# Mutating a minibinder against a VapC family toxin

The target is a type II toxin-antitoxin system VapC family toxin from Verrucomicrobiota.

Target sequence: MTVVLDTNAYSEWVRDGLWAEEIETATLLVIPAPVLGELRDGFLKGTRAAMNEKVLSALLESTMVAVASIGESTTHHYARFKNELRKMGKPIPTNDIWIAAIAHEVGGILLTSDAHFKYLPQVKTKLR

Starting binder: DDDDDDDLSYDEVADLIKAAGKKQKAEGKEYNPAVFILLFYIIVKSPNLSLEEKEELVNNLAKNFPPHANFARRLFARVKAAAQ

Predicted starting complex, target first:
Amino acid sequence: MTVVLDTNAYSEWVRDGLWAEEIETATLLVIPAPVLGELRDGFLKGTRAAMNEKVLSALLESTMVAVASIGESTTHHYARFKNELRKMGKPIPTNDIWIAAIAHEVGGILLTSDAHFKYLPQVKTKLR
Amino acid sequence: DDDDDDDLSYDEVADLIKAAGKKQKAEGKEYNPAVFILLFYIIVKSPNLSLEEKEELVNNLAKNFPPHANFARRLFARVKAAAQ
């Protein structure tokens, strides 16, 4: 089972152990590049930047963990999702659309606390 | 007197794992994934340890952090495969 993390799911896992069953039983753990950017932005705003970066970088050393980039094929999913959200009158943040597009492309289950993703039912999600 | 701070011996790493696991157990059922992840990668990134020694320490880590035991072994299996 491929599991995809949004920014809050990663943070809740490493801090509090939330999502541990889903993450630690996954065959592949995927972190979208927009999520990495948001995590590192948050690290730089806090007082534990070096430690938080060390934890993230350590996790990324395993081939069980993959960073998923935005590629050309990803842009087709992004455009479709953005148009669908516009037609519904349900805009969501741009990074969330990229995260959804990546999760859909890799065929993973997106772990999230953000109900916005329910507007894109083709994206497999586990919502808390 | 010791090597650089990054060059922990087998016994020093084993002691860190045991102390961290004891602290987690004393604090109840909570086993912090951040602590577990850092210990795992101290093992894996150590320049002084053979692959066999690293595997022994990962098994020690799994014993001391029971909720993460299967994850530790699966993470290390990928490290072993990449070393071929």
């Amino acid at each position: 089972m491929t599991v995809v993390l949004d920014t809050n799911a990663y943070s809740e896992w490493v801090r509090d152990g939330l999502w541990a069953e889903e993450i630690e039983t996954a065959t592949l753990l995927v972190i979208p590049a927009p999520v990495l950017g948001e995590l590192r932005d948050g690290f730089l705003k806090g007082t534990r930047a070096a430690m938080n970066e060390k934890v993230l970088s350590a996790l990324l050393e395993s081939t069980m963990v993959a960073v998923a980039s935005i590629g050309e094929s990803t842009t087709h999913h992004y455009a479709r999702f953005k148009n669908e959200l516009r037609k519904m009158g349900k805009p969501i943040p741009t990074n969330d659309i990229w995260i959804a597009a990546i999760a859909h492309e890799v065929g993973g289950i997106l772990l999230t606390s953000d109900a916005h993703f329910k507007y894109l039912p083709q994206v497999k999600t586990k919502l808390r | 007197d010791d090597d650089d701070d990054d060059d922990l011996s087998y016994d020093e790493v084993a002691d860190l794992i045991k102390a961290a696991g004891k602290k987690q157990k004393a604090e109840g059922k909570e086993y912090n994934p951040a602590v577990f992840i850092l210990l795992f990668y101290i093992i894996v990134k150590s320049p002084n340890l053979s692959l066999e020694e690293k595997e022994e320490l990962v098994n020690n880590l799994a014993k001391n952090f029971p909720p993460h035991a299967n994850f530790a072994r699966r993470l290390f299996a990928r490290v072993k495969a990449a070393a071929q």

All structures and binding effects here are computed, not measured, and may be mistaken.

## Mutant 1: Pro33Tyr and Ile37Tyr

After Pro33Tyr and Ile37Tyr, does the binder bind the target more or less avidly?

Prediction: Far less avidly, it seems. In the binder's helix 3, Pro33 rests against target Trp13, Val14 and Gly17, and Ile37 against Trp13, Val55 and Leu59. Two tyrosines may overcrowd this hydrophobic patch, though the mutant yields no reliable bound structure. The starting design stays.

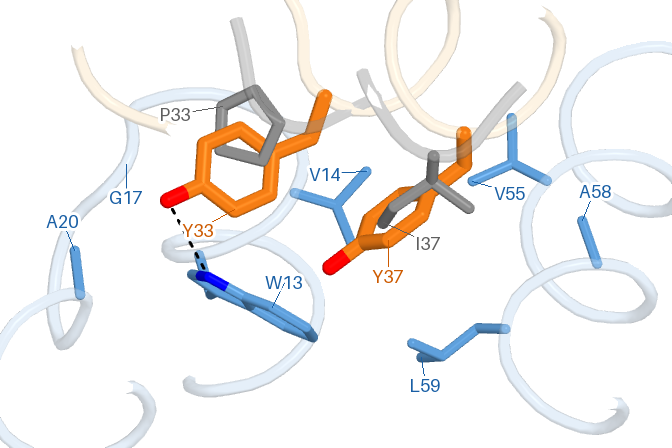
Pro33Tyr and Ile37Tyr near target Trp13, Val14 and Val55, with old side chains gray, new ones orange and target residues blue. The close-ups each come from a single predicted structure, whose polar contacts are dashed; some don't hold up in repeat predictions, and the text doesn't count them.

## Mutant 2: Tyr41Leu

Is Tyr41Leu likely to hurt the interaction with the target?

Prediction: Yes, it likely hurts it. Binder Tyr41, in helix 3, lies against target Ala58. Leucine's placement is uncertain, but a shorter, purely hydrophobic side chain seems a poor substitute, so tyrosine stays.

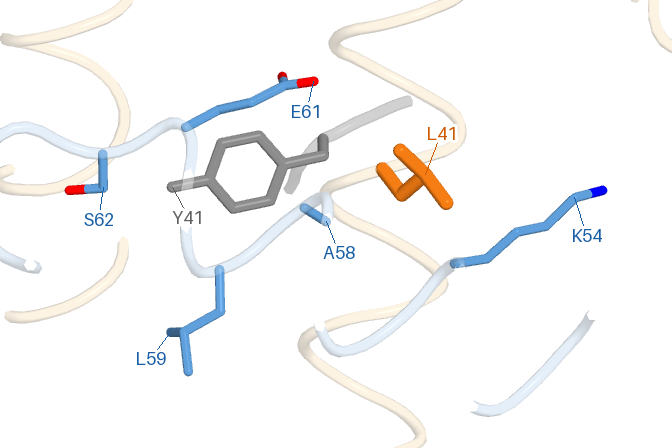
Tyr41Leu near target Ala58 and Glu61.

## Mutant 3: Asn32Asp

Does Asn32Asp strengthen binding to the target?

Prediction: No, modelled binding gets much weaker. Binder loop residue Asn32 only grazes target Val14 and Arg15, which hardly explains such a loss. The new negative charge may be unwelcome near target Asp16, but no dependable complex confirms this. The mutation is dropped.

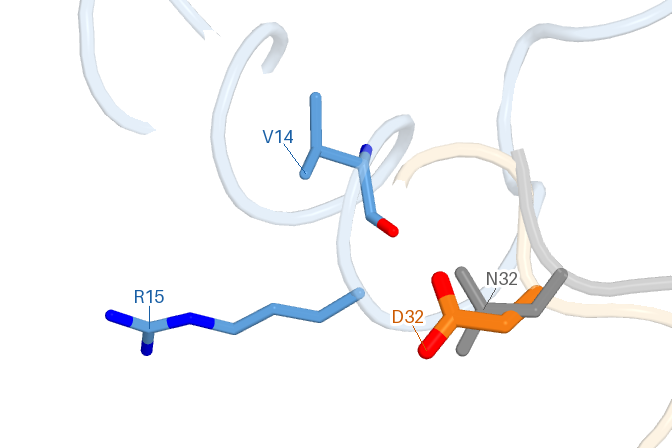
Asn32Asp beside target Val14 and Arg15.

## Mutant 4: Ile37Val and Pro67Arg

Would Ile37Val with Pro67Arg make this binder worse at binding or better?

Prediction: Worse, so neither is kept. Valine shortens the side chain that reaches target Trp13, Val55 and Leu59, while arginine replaces a loop proline that skims target Glu24. Lost hydrophobic packing is plausible, but the new contacts are uncertain and either mutation could be responsible.

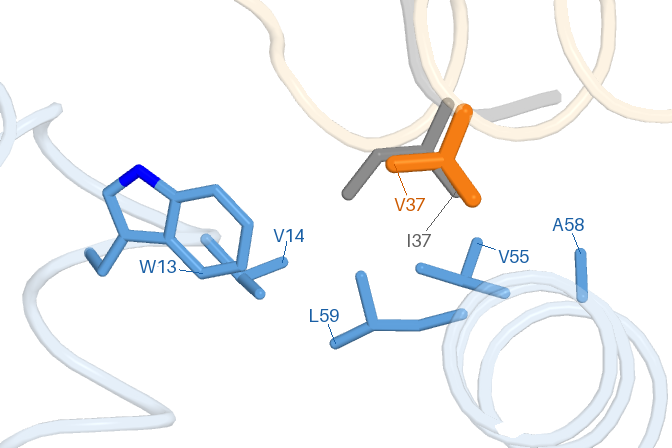
Ile37Val among target Trp13, Val55 and Leu59.

## Mutant 5: Leu38Glu and Arg74Tyr

Would Leu38Glu with Arg74Tyr hurt the binder's grip?

Prediction: Yes, it would weaken binding greatly. Binder Leu38 meets target Met51 and Lys54, while Arg74, in helix 5, hydrogen-bonds to the target backbone at Glu24 and Ala26. The mutant cannot be placed reliably, but glutamate probably packs poorly, and tyrosine may not reproduce those bonds. Both are discarded.

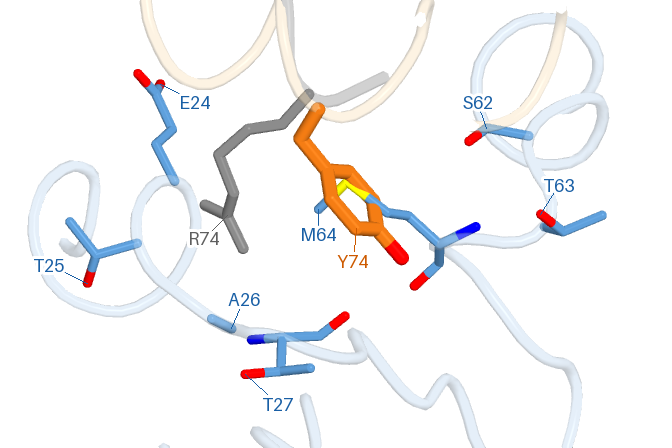
Arg74Tyr, laid onto the earlier design's pose, near target Glu24, Ala26 and Met64.

## Mutant 6: Tyr41Phe

Which word fits the Tyr41Phe mutant's binding: stronger or weaker?

Prediction: Weaker, and tyrosine remains. Phenylalanine keeps the ring of the residue facing target Ala58 but lacks its hydroxyl. Together with Tyr41Leu, this suggests that a polar group matters here, perhaps because target Glu61 is close. The mutant's own contacts are unresolved.

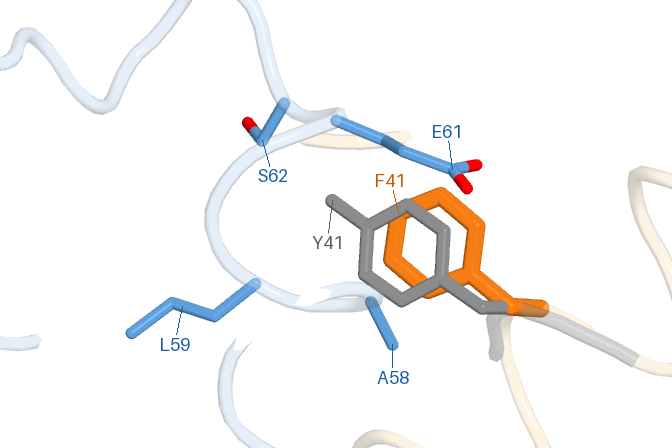
Tyr41Phe near target Ala58, Glu61 and Ser62.

## Mutant 7: Pro33Gln and His68Ala

After Pro33Gln and His68Ala, does the binder bind more or less avidly?

Prediction: Less avidly, it seems. Glutamine brings a polar group toward target Trp13 and Val14, and alanine removes the loop histidine that hydrogen-bonds to target Glu24. Either could cost binding, and no trustworthy structure separates them. Neither carries forward.

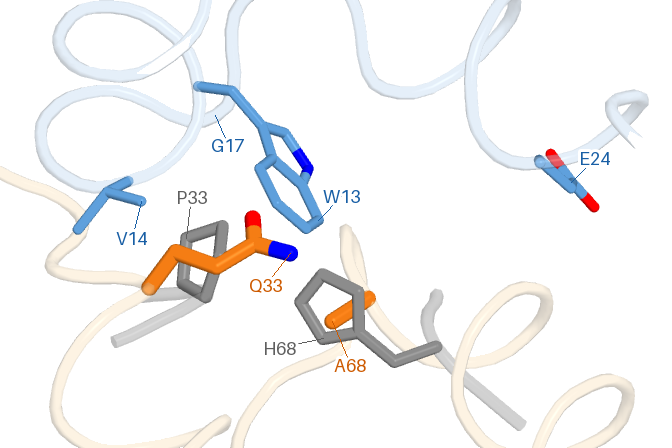
Pro33Gln and His68Ala with target Trp13, Val14 and Glu24.

## Mutant 8: Leu75Ser and Arg78Ser

Are Leu75Ser and Arg78Ser likely to hurt the interaction?

Prediction: Yes, they likely do. In helix 5, Leu75 and Arg78 both cover target Met64, and Arg78 hydrogen-bonds to the backbone of target Thr63. The bound arrangement becomes uncertain, but serines are probably too short for these roles. Both are rejected.

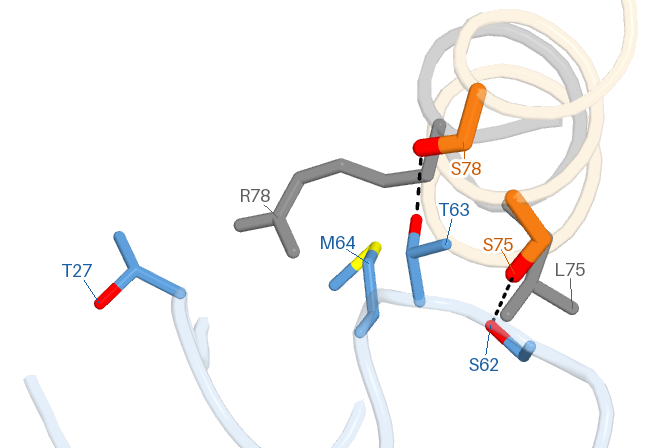
Leu75Ser and Arg78Ser near target Thr63 and Met64.

## Mutant 9: Pro33Ala and Arg74Lys

Do Pro33Ala and Arg74Lys strengthen binding?

Prediction: Yes, modelled binding strengthens, making this the best design so far. Ala33 still touches target Trp13 and gains a backbone hydrogen bond with Val14, plausibly because alanine has the backbone NH that proline lacks. Lys74 preserves the bonds to the target backbone at Glu24 and Ala26.

Elsewhere, binder Tyr31 gains a backbone bond with target Gly17, while binder His68 loses its bond to Glu24. Neither mutation can be credited alone.

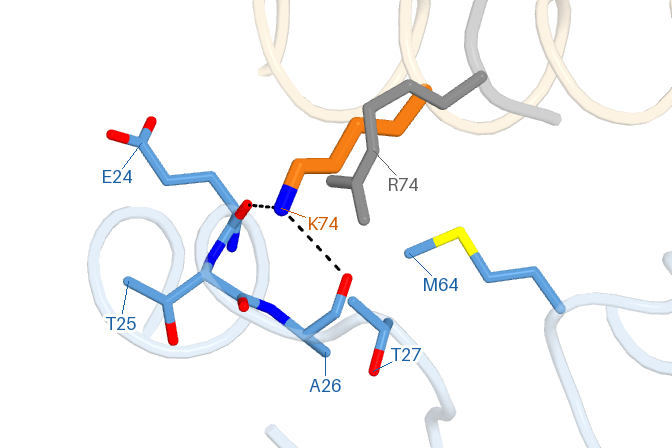
Arg74Lys near target Glu24, Ala26 and Met64.

## Mutant 10: Tyr31His

Would Tyr31His make binding worse or better?

Prediction: Neither better nor worse. This loop residue bonds to target Gly17 through its backbone, as does histidine, which may explain the tolerance. Binder Asn32 gains a hydrogen bond to target Arg15, while binder Ala34 loses its bond with Val14. Tyr31 stays.

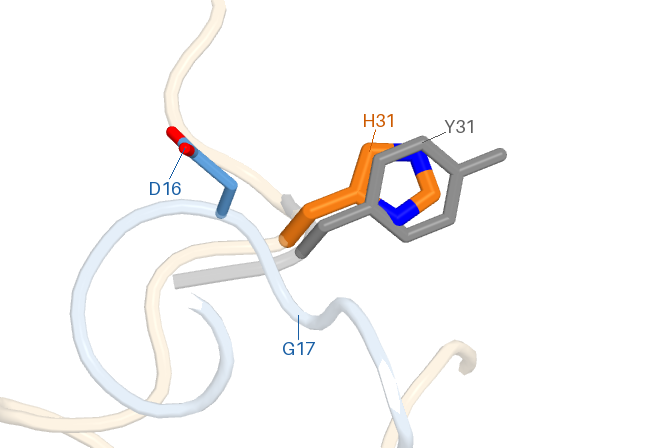
Tyr31His beside target Asp16 and Gly17.

## Mutant 11: Asn32Met and Ala33Ile

Would Asn32Met with Ala33Ile hurt the binder's grip?

Prediction: No, binding should hold about steady. Met32 finds no lasting partner, and Ile33 nestles against target Trp13 and Val14. The backbone bonds from binder positions 31, 33 and 34 disappear, perhaps offset by added packing and the restored bond from His68 to target Glu24. The pair is not adopted.

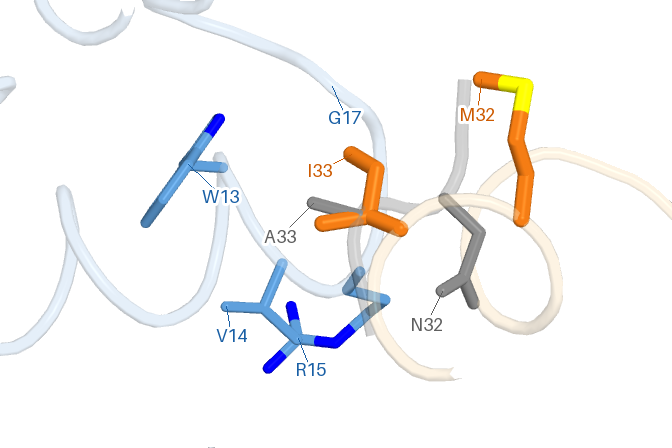
Asn32Met and Ala33Ile near target Trp13, Val14 and Arg15.

## Mutant 12: Phe71Val and Arg78Ala

Which word fits binding after Phe71Val and Arg78Ala: stronger or weaker?

Prediction: Weaker, so both are dropped. In helix 5, Phe71 sits among target Trp13, Ile23, Leu59 and Met64, and Arg78 bonds to the target backbone at Thr27 and Thr63. Valine probably underfills that hydrophobic site and alanine cannot supply those bonds, though no convincing complex emerges.

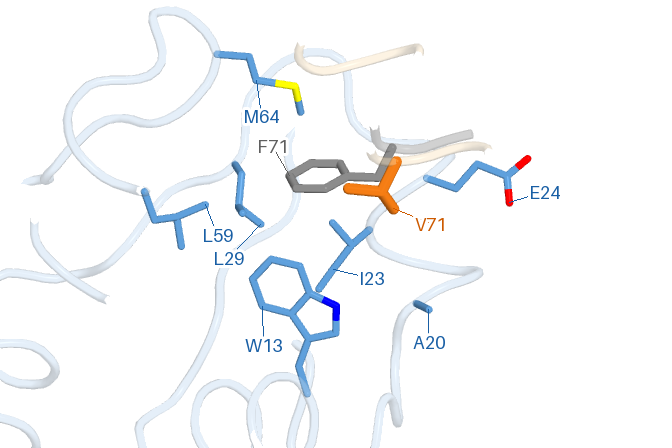
Phe71Val among target Trp13, Ile23, Leu59 and Met64.

## Mutant 13: Asn32Ser

After Asn32Ser, does the binder bind more or less avidly?

Prediction: More avidly, it seems. Where asparagine only brushes the target, serine hydrogen-bonds to the backbone of Val14. Binder Ala33 adds a backbone bond with target Trp13, and Ala34 now touches target Val14. The smaller polar residue may let this segment settle closer. It joins the best design so far.

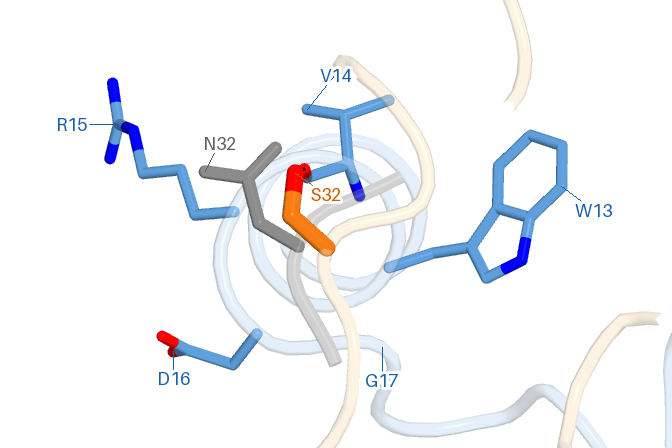
Asn32Ser beside target Trp13, Val14 and Arg15.

## Mutant 14: Tyr41His, Asn70Lys and Ala82Glu

Are Tyr41His, Asn70Lys and Ala82Glu likely to hurt the interaction?

Prediction: No, they should actually help, and all carry forward. His41 keeps tyrosine's contacts with target Ala58 and Glu61, consistent with a preference for a polar ring. In helix 5, Lys70 still touches target Glu24 but loses asparagine's bond to its backbone. Glu82 hydrogen-bonds to target Thr63, where alanine has no steady contact. Their separate contributions are unknown.

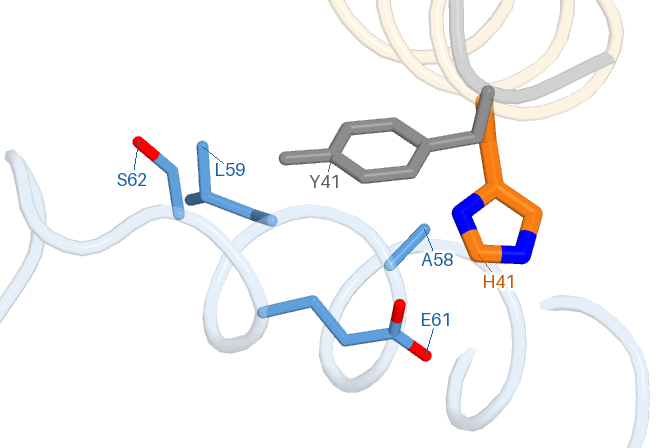
Tyr41His near target Ala58 and Glu61.

## Mutant 15: Ala33Glu, Ile37Gln and Lys74Arg

Do Ala33Glu, Ile37Gln and Lys74Arg strengthen binding?

Prediction: No, modelled binding gets far weaker. Binder Ala33 and Ile37 both lie against target Trp13, so charged or polar replacements probably suit this hydrophobic patch badly. Arginine at 74 seems less suspect, since it makes similar bonds to lysine in the starting design. The mutant's contacts are unclear, and none of the mutations is kept.

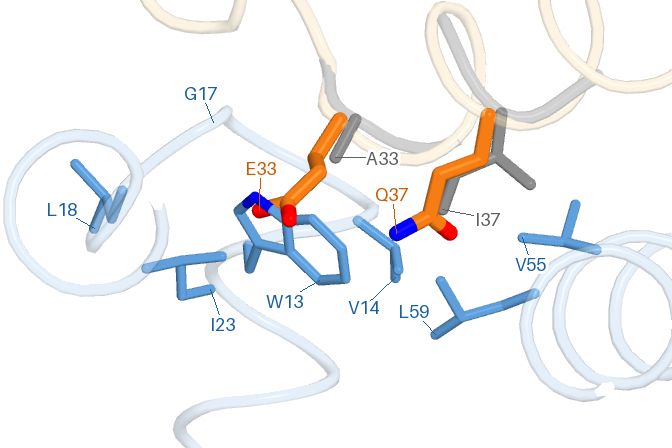
Ala33Glu and Ile37Gln, laid onto the earlier design's pose, near target Trp13, Val14 and Val55.

## Mutant 16: Pro67Lys and Leu75Met

Would Pro67Lys with Leu75Met make binding worse or better?

Prediction: Better, and both enter the best design so far. Lys67 leans on target Ala20, which proline scarcely reaches. Met75 keeps the contact with target Met64 and extends to Ser62. Longer, flexible side chains may fit these spots better, though either mutation could account for the gain.

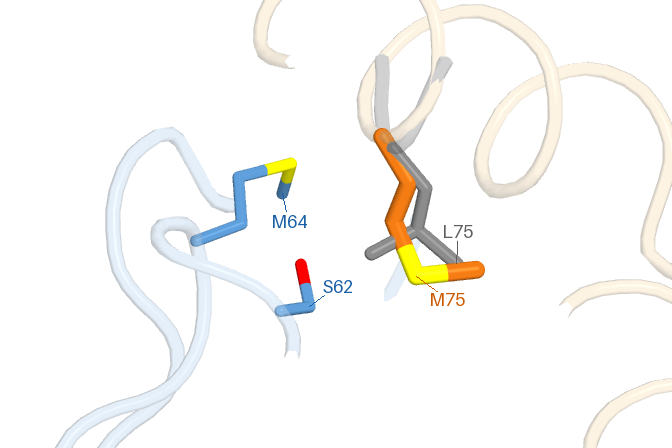
Leu75Met beside target Ser62 and Met64.

## Mutant 17: Asp1Ser and Gly21Ala

Would Asp1Ser with Gly21Ala hurt the binder's grip?

Prediction: No, it would improve it, and both are kept. Neither position makes lasting contact with the target before or after, so contacts do not explain the gain. Alanine might stabilize the binder's helix 2, but that is conjecture.

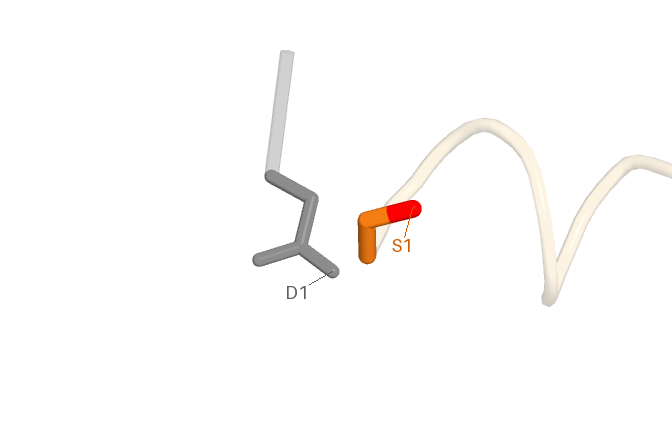
Asp1Ser, with no target residue close enough to be drawn.

## What this target wants from a binder

The best design overall combines Asp1Ser, Gly21Ala, Asn32Ser, Pro33Ala, Tyr41His, Pro67Lys, Asn70Lys, Arg74Lys, Leu75Met and Ala82Glu. Its predicted binding is far better than the starting design's, and its interface is modelled with confidence.

Final binder: SDDDDDDLSYDEVADLIKAAAKKQKAEGKEYSAAVFILLFHIIVKSPNLSLEEKEELVNNLAKNFPKHAKFARKMFARVKAEAQ

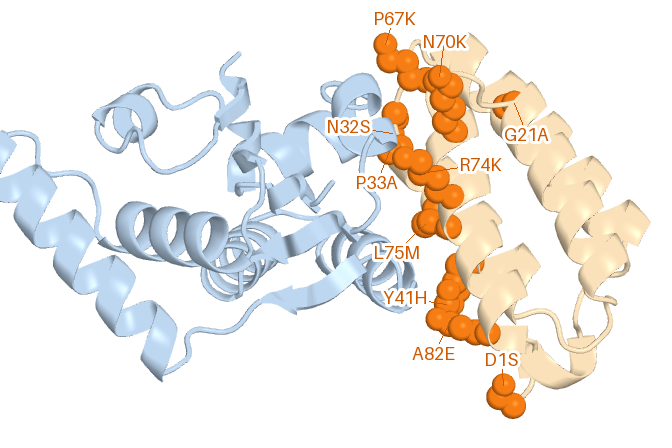
The final complex, with the target pale blue, the binder pale orange and side chains that differ from the start as orange spheres.

The predictions favor a hydrophobic center, with binder Ile37 and Leu38 against the target helix around Val55, and Phe71 between target Trp13, Ile23, Leu29 and Met64. Beside it, they favor small residues such as Ser32 and Ala33, with binder positions 31 to 34 hydrogen-bonding to the target backbone at Trp13, Val14 and Gly17.

Around that center, they favor a polar ring at binder position 41, and the best design retains a salt bridge from Lys45 to target Glu61. Long, positively charged side chains at 74 and 78 reach the target backbone and join Met75 in covering target Met64. Binder Lys67, Lys70 and Glu82 line the edge.

The predictions disfavor aspartate at 32 and leucine or phenylalanine at 41. With less certainty, because these mutations come in combinations, they also disfavor tyrosine or glutamine at 33 or 37, glutamate at 33 or 38, tyrosine at 74, and shortening the side chains at 37, 71, 75 or 78.